The target is a WecB/TagA/CpsF family glycosyltransferase from Actinomycetes, or possibly one domain of it, with the sequence: MLCENRCCVGGVTFDSLTEKQTVEAVLDELRQGRGGWLVTPNIDILQRSRDATLRELVNSANLVVCDGMPVIWAARLAGTPLPERVTGSSLIWTLTAGAAREGHRVFLLGAADGVAELAAHQLNARHPGAEVVVGVYSPPLGFERSAEQMALLTERLHGAHPAIVFCGFGFPKQERLIQGILEEFPGVWFVGCGGAIDMAAERIPRAPTLLQRVGLEWAYRLVREPRRLARRYLLDDLPFALLLLMGTTTTGIRTRAHRVHLRGNALAA

The starting design is a 68-residue minibinder with the sequence: SEERIKFAIFMMFLEAFLEIFVEKLEKVRESGNEDDYKKLMKWAAKKYKQFLKQDEELDEKFEKKKKQ

Modelled complex:
Amino acid sequence: MLCENRCCVGGVTFDSLTEKQTVEAVLDELRQGRGGWLVTPNIDILQRSRDATLRELVNSANLVVCDGMPVIWAARLAGTPLPERVTGSSLIWTLTAGAAREGHRVFLLGAADGVAELAAHQLNARHPGAEVVVGVYSPPLGFERSAEQMALLTERLHGAHPAIVFCGFGFPKQERLIQGILEEFPGVWFVGCGGAIDMAAERIPRAPTLLQRVGLEWAYRLVREPRRLARRYLLDDLPFALLLLMGTTTTGIRTRAHRVHLRGNALAA
Amino acid sequence: SEERIKFAIFMMFLEAFLEIFVEKLEKVRESGNEDDYKKLMKWAAKKYKQFLKQDEELDEKFEKKKKQ
Repeated sequence: MLCENRCCVGGVTFDSLTEKQTVEAVLDELRQGRGGWLVTPNIDILQRSRDATLRELVNSANLVVCDGMPVIWAARLAGTPLPERVTGSSLIWTLTAGAAREGHRVFLLGAADGVAELAAHQLNARHPGAEVVVGVYSPPLGFERSAEQMALLTERLHGAHPAIVFCGFGFPKQERLIQGILEEFPGVWFVGCGGAIDMAAERIPRAPTLLQRVGLEWAYRLVREPRRLARRYLLDDLPFALLLLMGTTTTGIRTRAHRVHLRGNALAA
Repeated sequence: SEERIKFAIFMMFLEAFLEIFVEKLEKVRESGNEDDYKKLMKWAAKKYKQFLKQDEELDEKFEKKKKQ
């Protein structure tokens, strides 16, 4: 267990870590020769994790850290607050910086052709002389269903000898990919990072600073199909968030009443 | 674009609603009053229905603009 402080929100167990602590946890594992994987669930991932198979997939990660204010709010209401949001778009910078300091090799897996190379260039430019990103690979659509394409992918990973791999394929494809290859790479840390590779390449415009400060950059960056994504949030994610927050509050009230009721007769397990 | 900005503003209102909802929930949790909890749930349902109506109105305006 990499973190002793944990919080269950929506059936997903989160590690109560800051971004700095998350980076140090991964680096500590790499120093010990151990691999693993990390996910950053947001409210949409929690909503989809009502499916037991997806929930088990998310909970099987070695580190599960919070991406999004609704999850922060639910944890606070549950009485086990999470310290801050830890996003893939930030981790790709901060964890790569740690890798550069300690001489770890980074690989970028995903994004469109040319985008991963641009992201690698941007990351490496921040660490002159280190060449911390040592490889990229953008597999074709449908690669996960082709034994030949999966063999090419793992061959490229083996050839690069990475310590850290950022997987930018979106949920749940990236998590399923990681789970399927993890045992083949026992000393490697995988990071499910969604669109972080694209954002590191600076191919997606950043939101105005005001929107970033109020936590609405995600809304601004829903740009390709803003209507569809907004409706998904309105129709699926917001009702789920409301029910989750209500359920967390009801559970807290019920738990407090249960403790008081049992005070005179200690329950043995 | 104007459509992107309109949807960003809509999402800002949804997020602000959720934040206000959390603040009210925290007060209900501290009090433990189930009647206040029920009142809050009614308020939230009413606001959510208003957002659904706003979404329908926005969709209608978007379709009219495309036809022009």

The site is mostly helical and largely hydrophobic. It includes target P70, W73, R76 and L77, and a longer stretch from L210 to T249. The binder meets it with two helices, the first supplying most of the contacts. Every structure and binding effect here is computed, not measured. Each trial edits the working design, meaning the best one so far.

Problem: Is F7Y predicted to impair binding to the target?

Solution: No, predicted binding improves. Binder position 7, early in helix 1, rests against target P226, R227 and A230 with either ring. Tyrosine adds a hydroxyl that may suit these partly polar surroundings, though the unchanged contacts do not explain the gain. F7Y enters the working design.

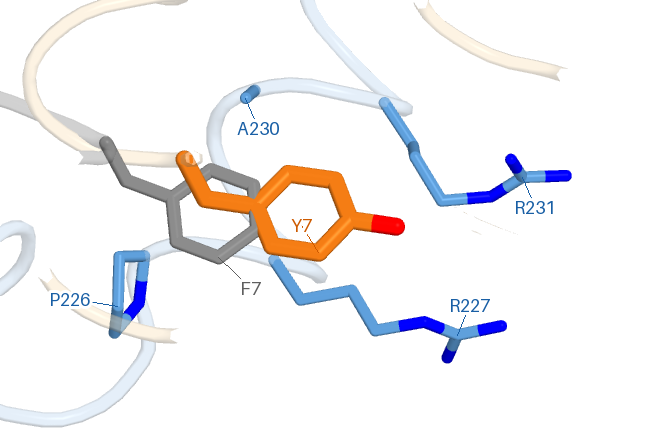
F7Y beside target P226, R227, A230 and R231, with the old side chain gray, the new one orange and the target's residues blue. Each close-up shows one of several predicted models, with close polar atoms joined by dashes; the text follows the consensus of the predictions, so the two can differ.

Problem: In the model, does R4E tighten or loosen the complex?

Solution: Neither; the modelled complex is about as stable. Binder R4 hydrogen-bonds to the backbone of target V223 and touches P226. Glutamate keeps only the P226 contact, while binder Y7 reaches target R231. The hydrogen bond seems dispensable, but with no gain, R4 stays.

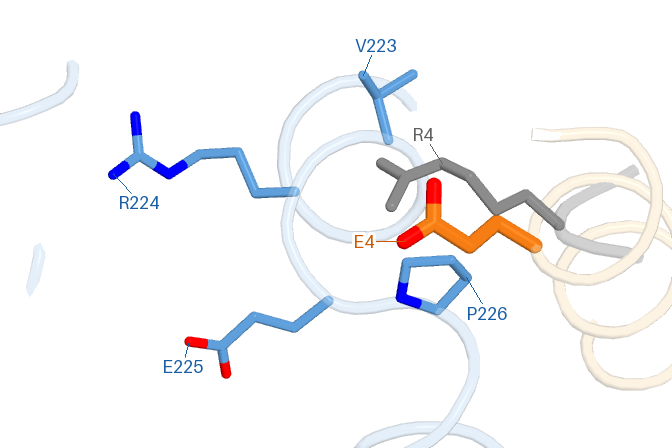
R4E near target V223, R224, E225 and P226.

Problem: Would swapping the working design for the F10Y/L52G variant improve our hit?

Solution: No, a large setback is predicted. Binder F10 in helix 1 and L52 in helix 2 both lie against target L234. In the variant the binder shifts: Y10 meets target V223, P226 and L229, hydrogen-bonding to the V223 backbone, and G52 loses touch. Uncovering L234 may be costly, and glycine tends to destabilize helices, but neither edit is tested alone. Both are dropped.

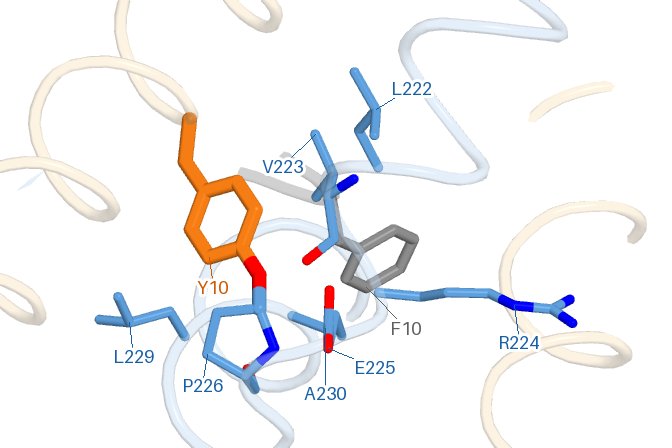
F10Y near target V223, P226 and L229, with the old binder laid onto the new pose.

Problem: Is F62W/E63D expected to weaken or strengthen binding?

Solution: Neither; predicted binding is steady. Late in helix 2, binder F62 only grazes target R227, whereas the larger tryptophan leans on P226 and R227. Binder D63 preserves the salt bridge that E63 makes with that arginine. The added contact brings no evident benefit, and the pair is left out.

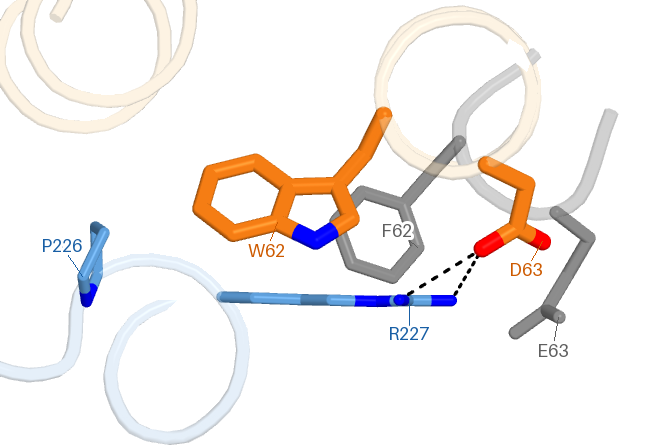
F62W/E63D beside target P226 and R227.

Problem: Does R4E/L18I impair modelled binding?

Solution: Yes, predicted binding is severely impaired. Binder L18, midway along helix 1, nestles among target P70, W73, L238, A241, L242 and L245. The variant cannot be placed reliably, so its contacts are unknown. Because R4E alone changes little, suspicion falls on L18I: isoleucine branches nearer the backbone and may not fit this pocket. Neither edit is kept.

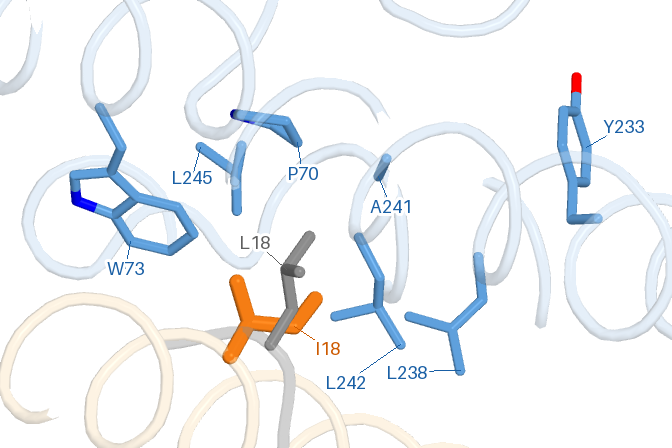
L18I with target P70, W73, L238, A241, L242 and L245.

Problem: Does I9E/D55L tighten or loosen the computed complex?

Solution: It tightens the computed complex. Binder position 9 stays clear of the target with either side chain. In helix 2, leucine gives up the salt bridge from binder D55 to target R231 but still touches R231 and L234; plausibly a nonpolar group better suits that leucine and the arginine's hydrocarbon stem. Elsewhere, binder M11 and M12 reach target L229 and L211 respectively, and binder E15 gains a hydrogen bond to target Y233. Credit cannot be divided between the edits, and both join the working design.

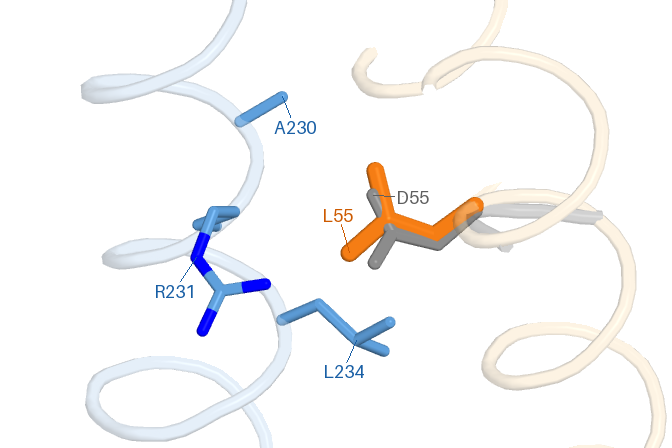
D55L near target A230, R231 and L234, with the old binder laid onto the new pose.

Problem: Would the E15I variant make a better hit than the working design?

Solution: No, it is a predicted setback. Binder E15, in helix 1, touches target P70, L216 and Y233 and hydrogen-bonds to the tyrosine. Isoleucine cannot make that bond, and touches target L210 and V214 instead. These greasy contacts apparently fail to replace what glutamate provides, so E15 stays.

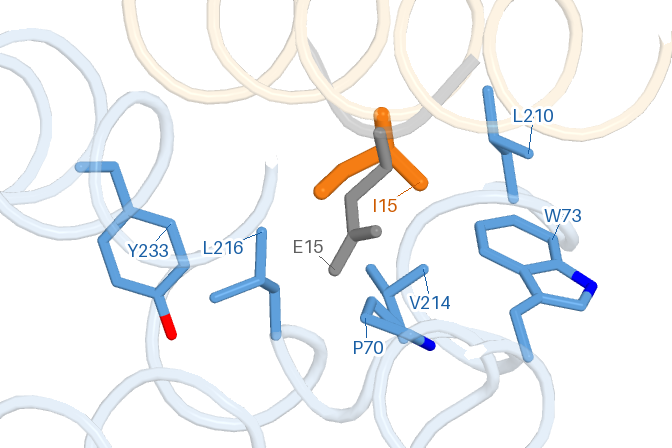
E15I among target P70, L210, V214, L216 and Y233.

Problem: Does K24R weaken or strengthen predicted binding?

Solution: Neither; predicted binding holds. Binder position 24, in helix 1, has no lasting contact with the target as lysine or arginine, and the charge is conserved. The working design keeps K24.

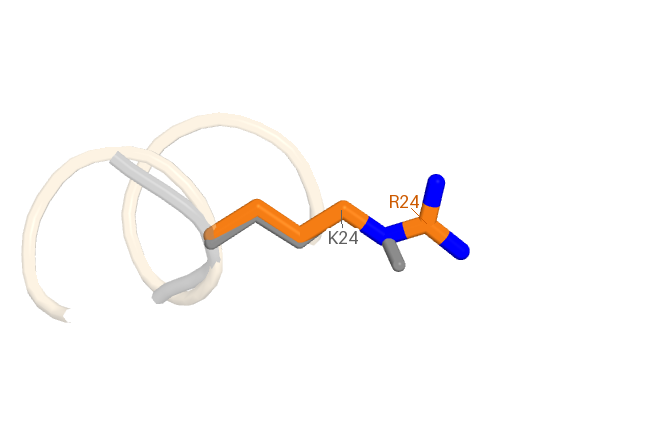
K24R, with no target residue close enough to be drawn.

Problem: Is V28A/F62W expected to impair binding?

Solution: No; predicted binding is left intact. Binder position 28, late in helix 1, is off the interface before and after. Binder W62 reaches target P226, which F62 does not, while binder M12 loses target L210 and L211. Again a larger ring at 62 brings no net gain, and neither edit is adopted.

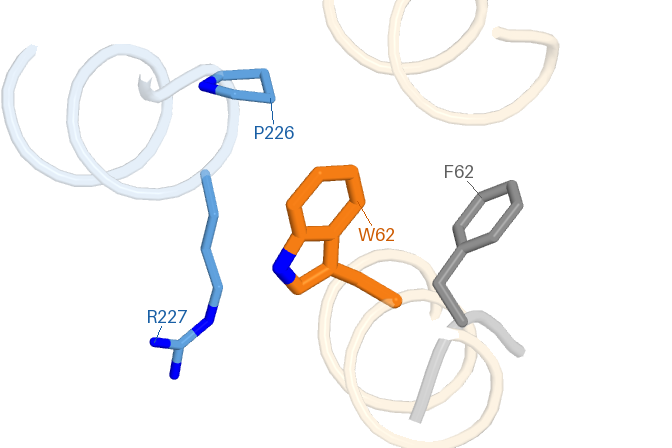
F62W beside target P226 and R227.

Problem: In the model, does E3L/E15W tighten or loosen the complex?

Solution: It loosens the modelled complex. At the start of helix 1, binder E3 touches target P226, and leucine does not. Binder W15 spreads over target M69, P70, W73 and Y233, but without the hydrogen bond to Y233. That echoes E15I and suggests that hydrophobic bulk is a poor substitute for glutamate, although E3L may share the blame. Both are discarded.

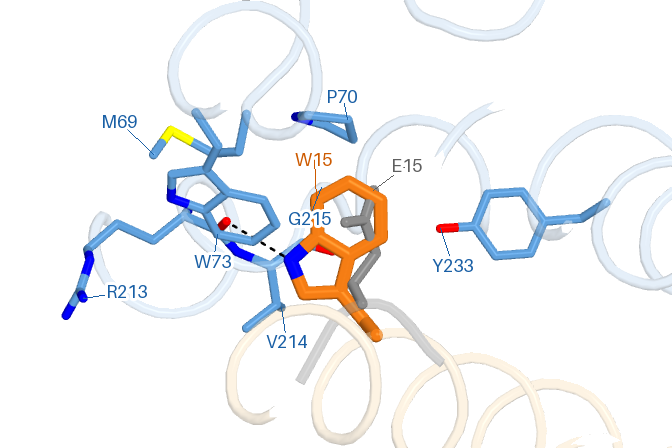
E15W among target M69, P70, W73 and Y233.

Problem: Would trading the working design for the L25V variant improve our hit?

Solution: No, the predicted change is lateral. Binder L25, toward the end of helix 1, touches target L245; the shorter valine touches target L77 instead. One hydrophobic contact seems to serve as well as the other, and L25 remains.

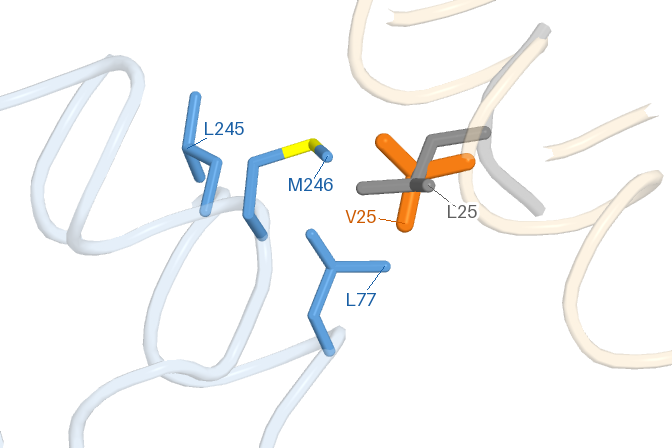
L25V near target L77, L245 and M246.

Problem: Is K65A predicted to weaken or strengthen binding?

Solution: Neither; modelled binding is steady. Binder position 65, near the end of helix 2, engages the target with neither side chain, which probably explains why losing the charge matters little. The edit is not kept.

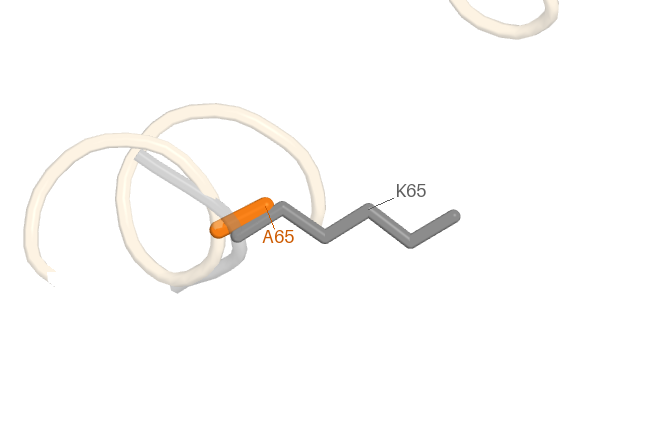
K65A, with no target residue near enough to appear.

Problem: Does E34A impair computed binding?

Solution: No; computed binding is essentially unchanged. Binder position 34, early in helix 2, is away from the target as glutamate or alanine. Binder L25 and Y37 pick up contact with target M246, to no clear advantage, so E34 stays.

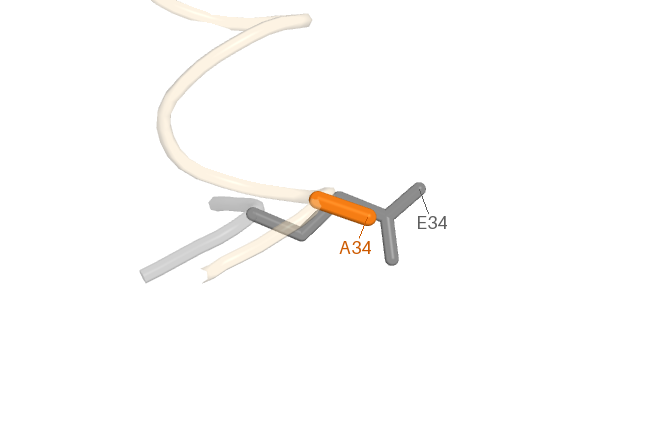
E34A, with no target residue within drawing range.

Problem: Does E19P/F21L tighten or loosen the modelled complex?

Solution: It loosens the modelled complex. Binder position 19 touches target W73 either way, but proline lacks a backbone NH and may distort helix 1. Binder F21 spans target L242, L245 and M246, whereas leucine reaches only M246. The hydrogen bond from binder E15 to target Y233 also disappears. Either edit could be responsible, and both are dropped.

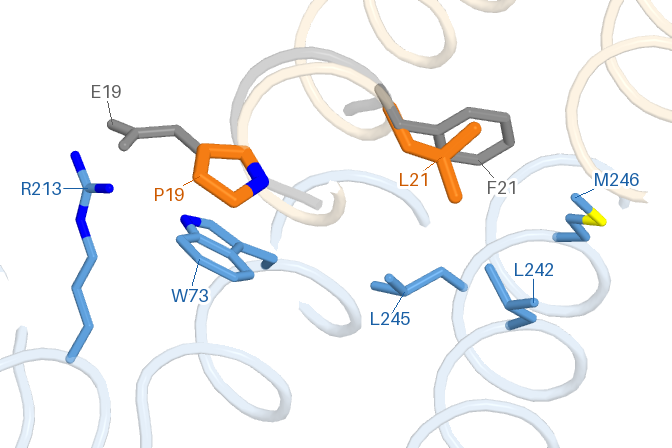
E19P/F21L near target W73, L242, L245 and M246.

Problem: Would replacing the working design with the I5T/Y7E variant improve our hit?

Solution: No, the model predicts a major setback. Binder I5 lies against target Y220, and binder Y7 against target P226, R227 and A230. With both made smaller and more polar, the binder settles differently: T5 meets target I204, while E7 touches target L229 and forms a salt bridge with R232. The hydrophobic start of helix 1 probably helps hold the binder in place, though the two effects cannot be separated. Neither edit is retained.

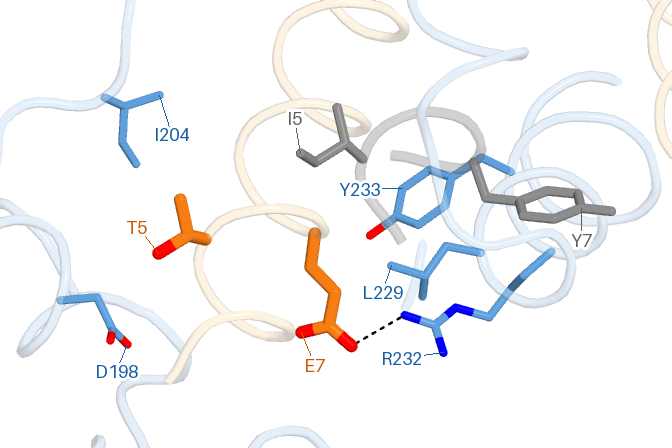
I5T/Y7E near target I204, L229 and R232, with the old binder laid onto the new pose.

Problem: Does F21V/L55F weaken or strengthen binding in the model?

Solution: Neither; predicted binding is steady. Binder V21 keeps target L242 but loses L245 and M246, while binder F55 adds target A230 to R231 and L234. Both positions may accept varied hydrophobic side chains, or a loss may offset a gain. Tolerance of valine hints that proline was the trouble in E19P/F21L. The working design is unchanged.

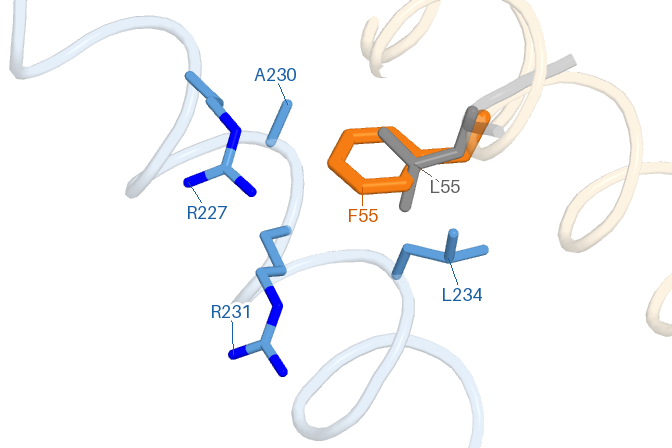
L55F beside target R227, A230, R231 and L234.

Problem: Is F17Y predicted to impair binding?

Solution: No; modelled binding is left intact. At binder position 17, in mid helix 1, either ring rests on target L238 and L242. The hydroxyl seems to be accommodated without adding anything, so F17 stays.

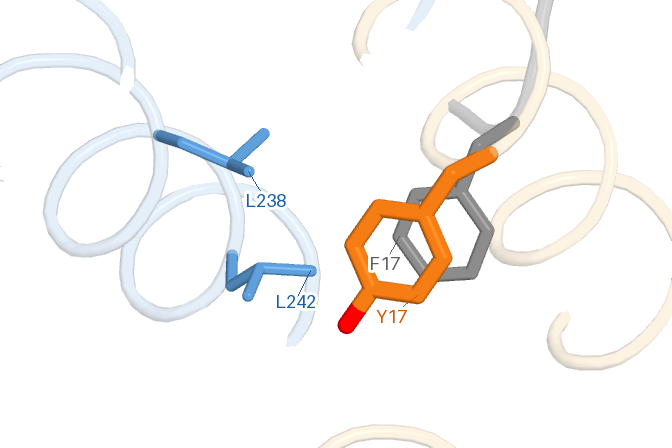
F17Y beside target L238 and L242.

Problem: In the model, does L18A tighten or loosen the complex?

Solution: It greatly loosens the modelled complex. Binder L18 fills the space among target P70, W73, L238, A241 and L242, and alanine reaches only W73, presumably leaving a hydrophobic cavity. Together with R4E/L18I, this suggests that the pocket needs both the size and the shape of leucine. L18 stays.

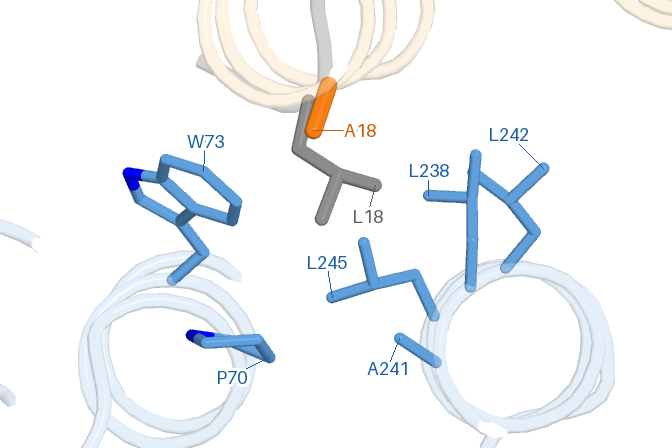
L18A among target P70, W73, L238, A241, L242 and L245.

The best design overall carries F7Y/I9E/D55L, has a confidently modelled interface and is predicted to bind far better than the start. Its sequence is: SEERIKYAEFMMFLEAFLEIFVEKLEKVRESGNEDDYKKLMKWAAKKYKQFLKQLEELDEKFEKKKKQ

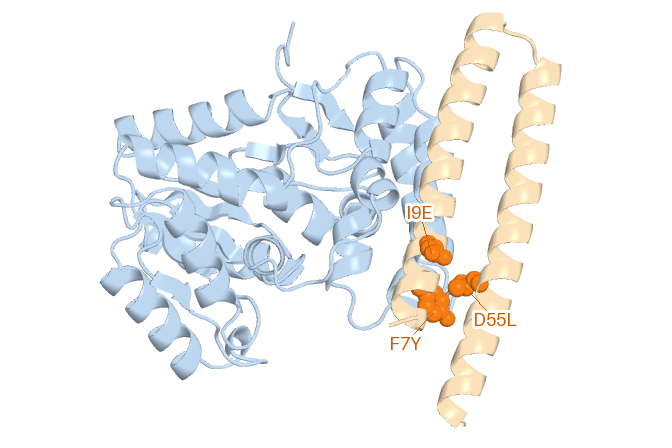
The whole final complex, with the target pale blue, the binder pale orange and the side chains that differ from the start as orange spheres.

For this target, the predictions favor a hydrophobic helix face with a well-placed polar contact. They favor leucine at binder position 18, in the pocket beside target W73 and L238, and glutamate at 15, within hydrogen-bonding reach of target Y233. At binder position 7 they prefer tyrosine to phenylalanine against target P226, R227 and A230. They also support covering target L234 with nonpolar side chains at binder 10, 52 and 55, and keeping isoleucine at binder 5 against target Y220, although that evidence comes from paired edits.

Binder positions 17 and 25 accept similar side chains, and the edits tried at 4, 24, 28, 34, 62, 63 and 65 make little predicted difference. The predictions argue against shrinking or rebranching binder L18 and against making position 15 hydrophobic. Less certainly, they warn against small polar residues at 5 and 7, and against proline or glycine within the contacting helices.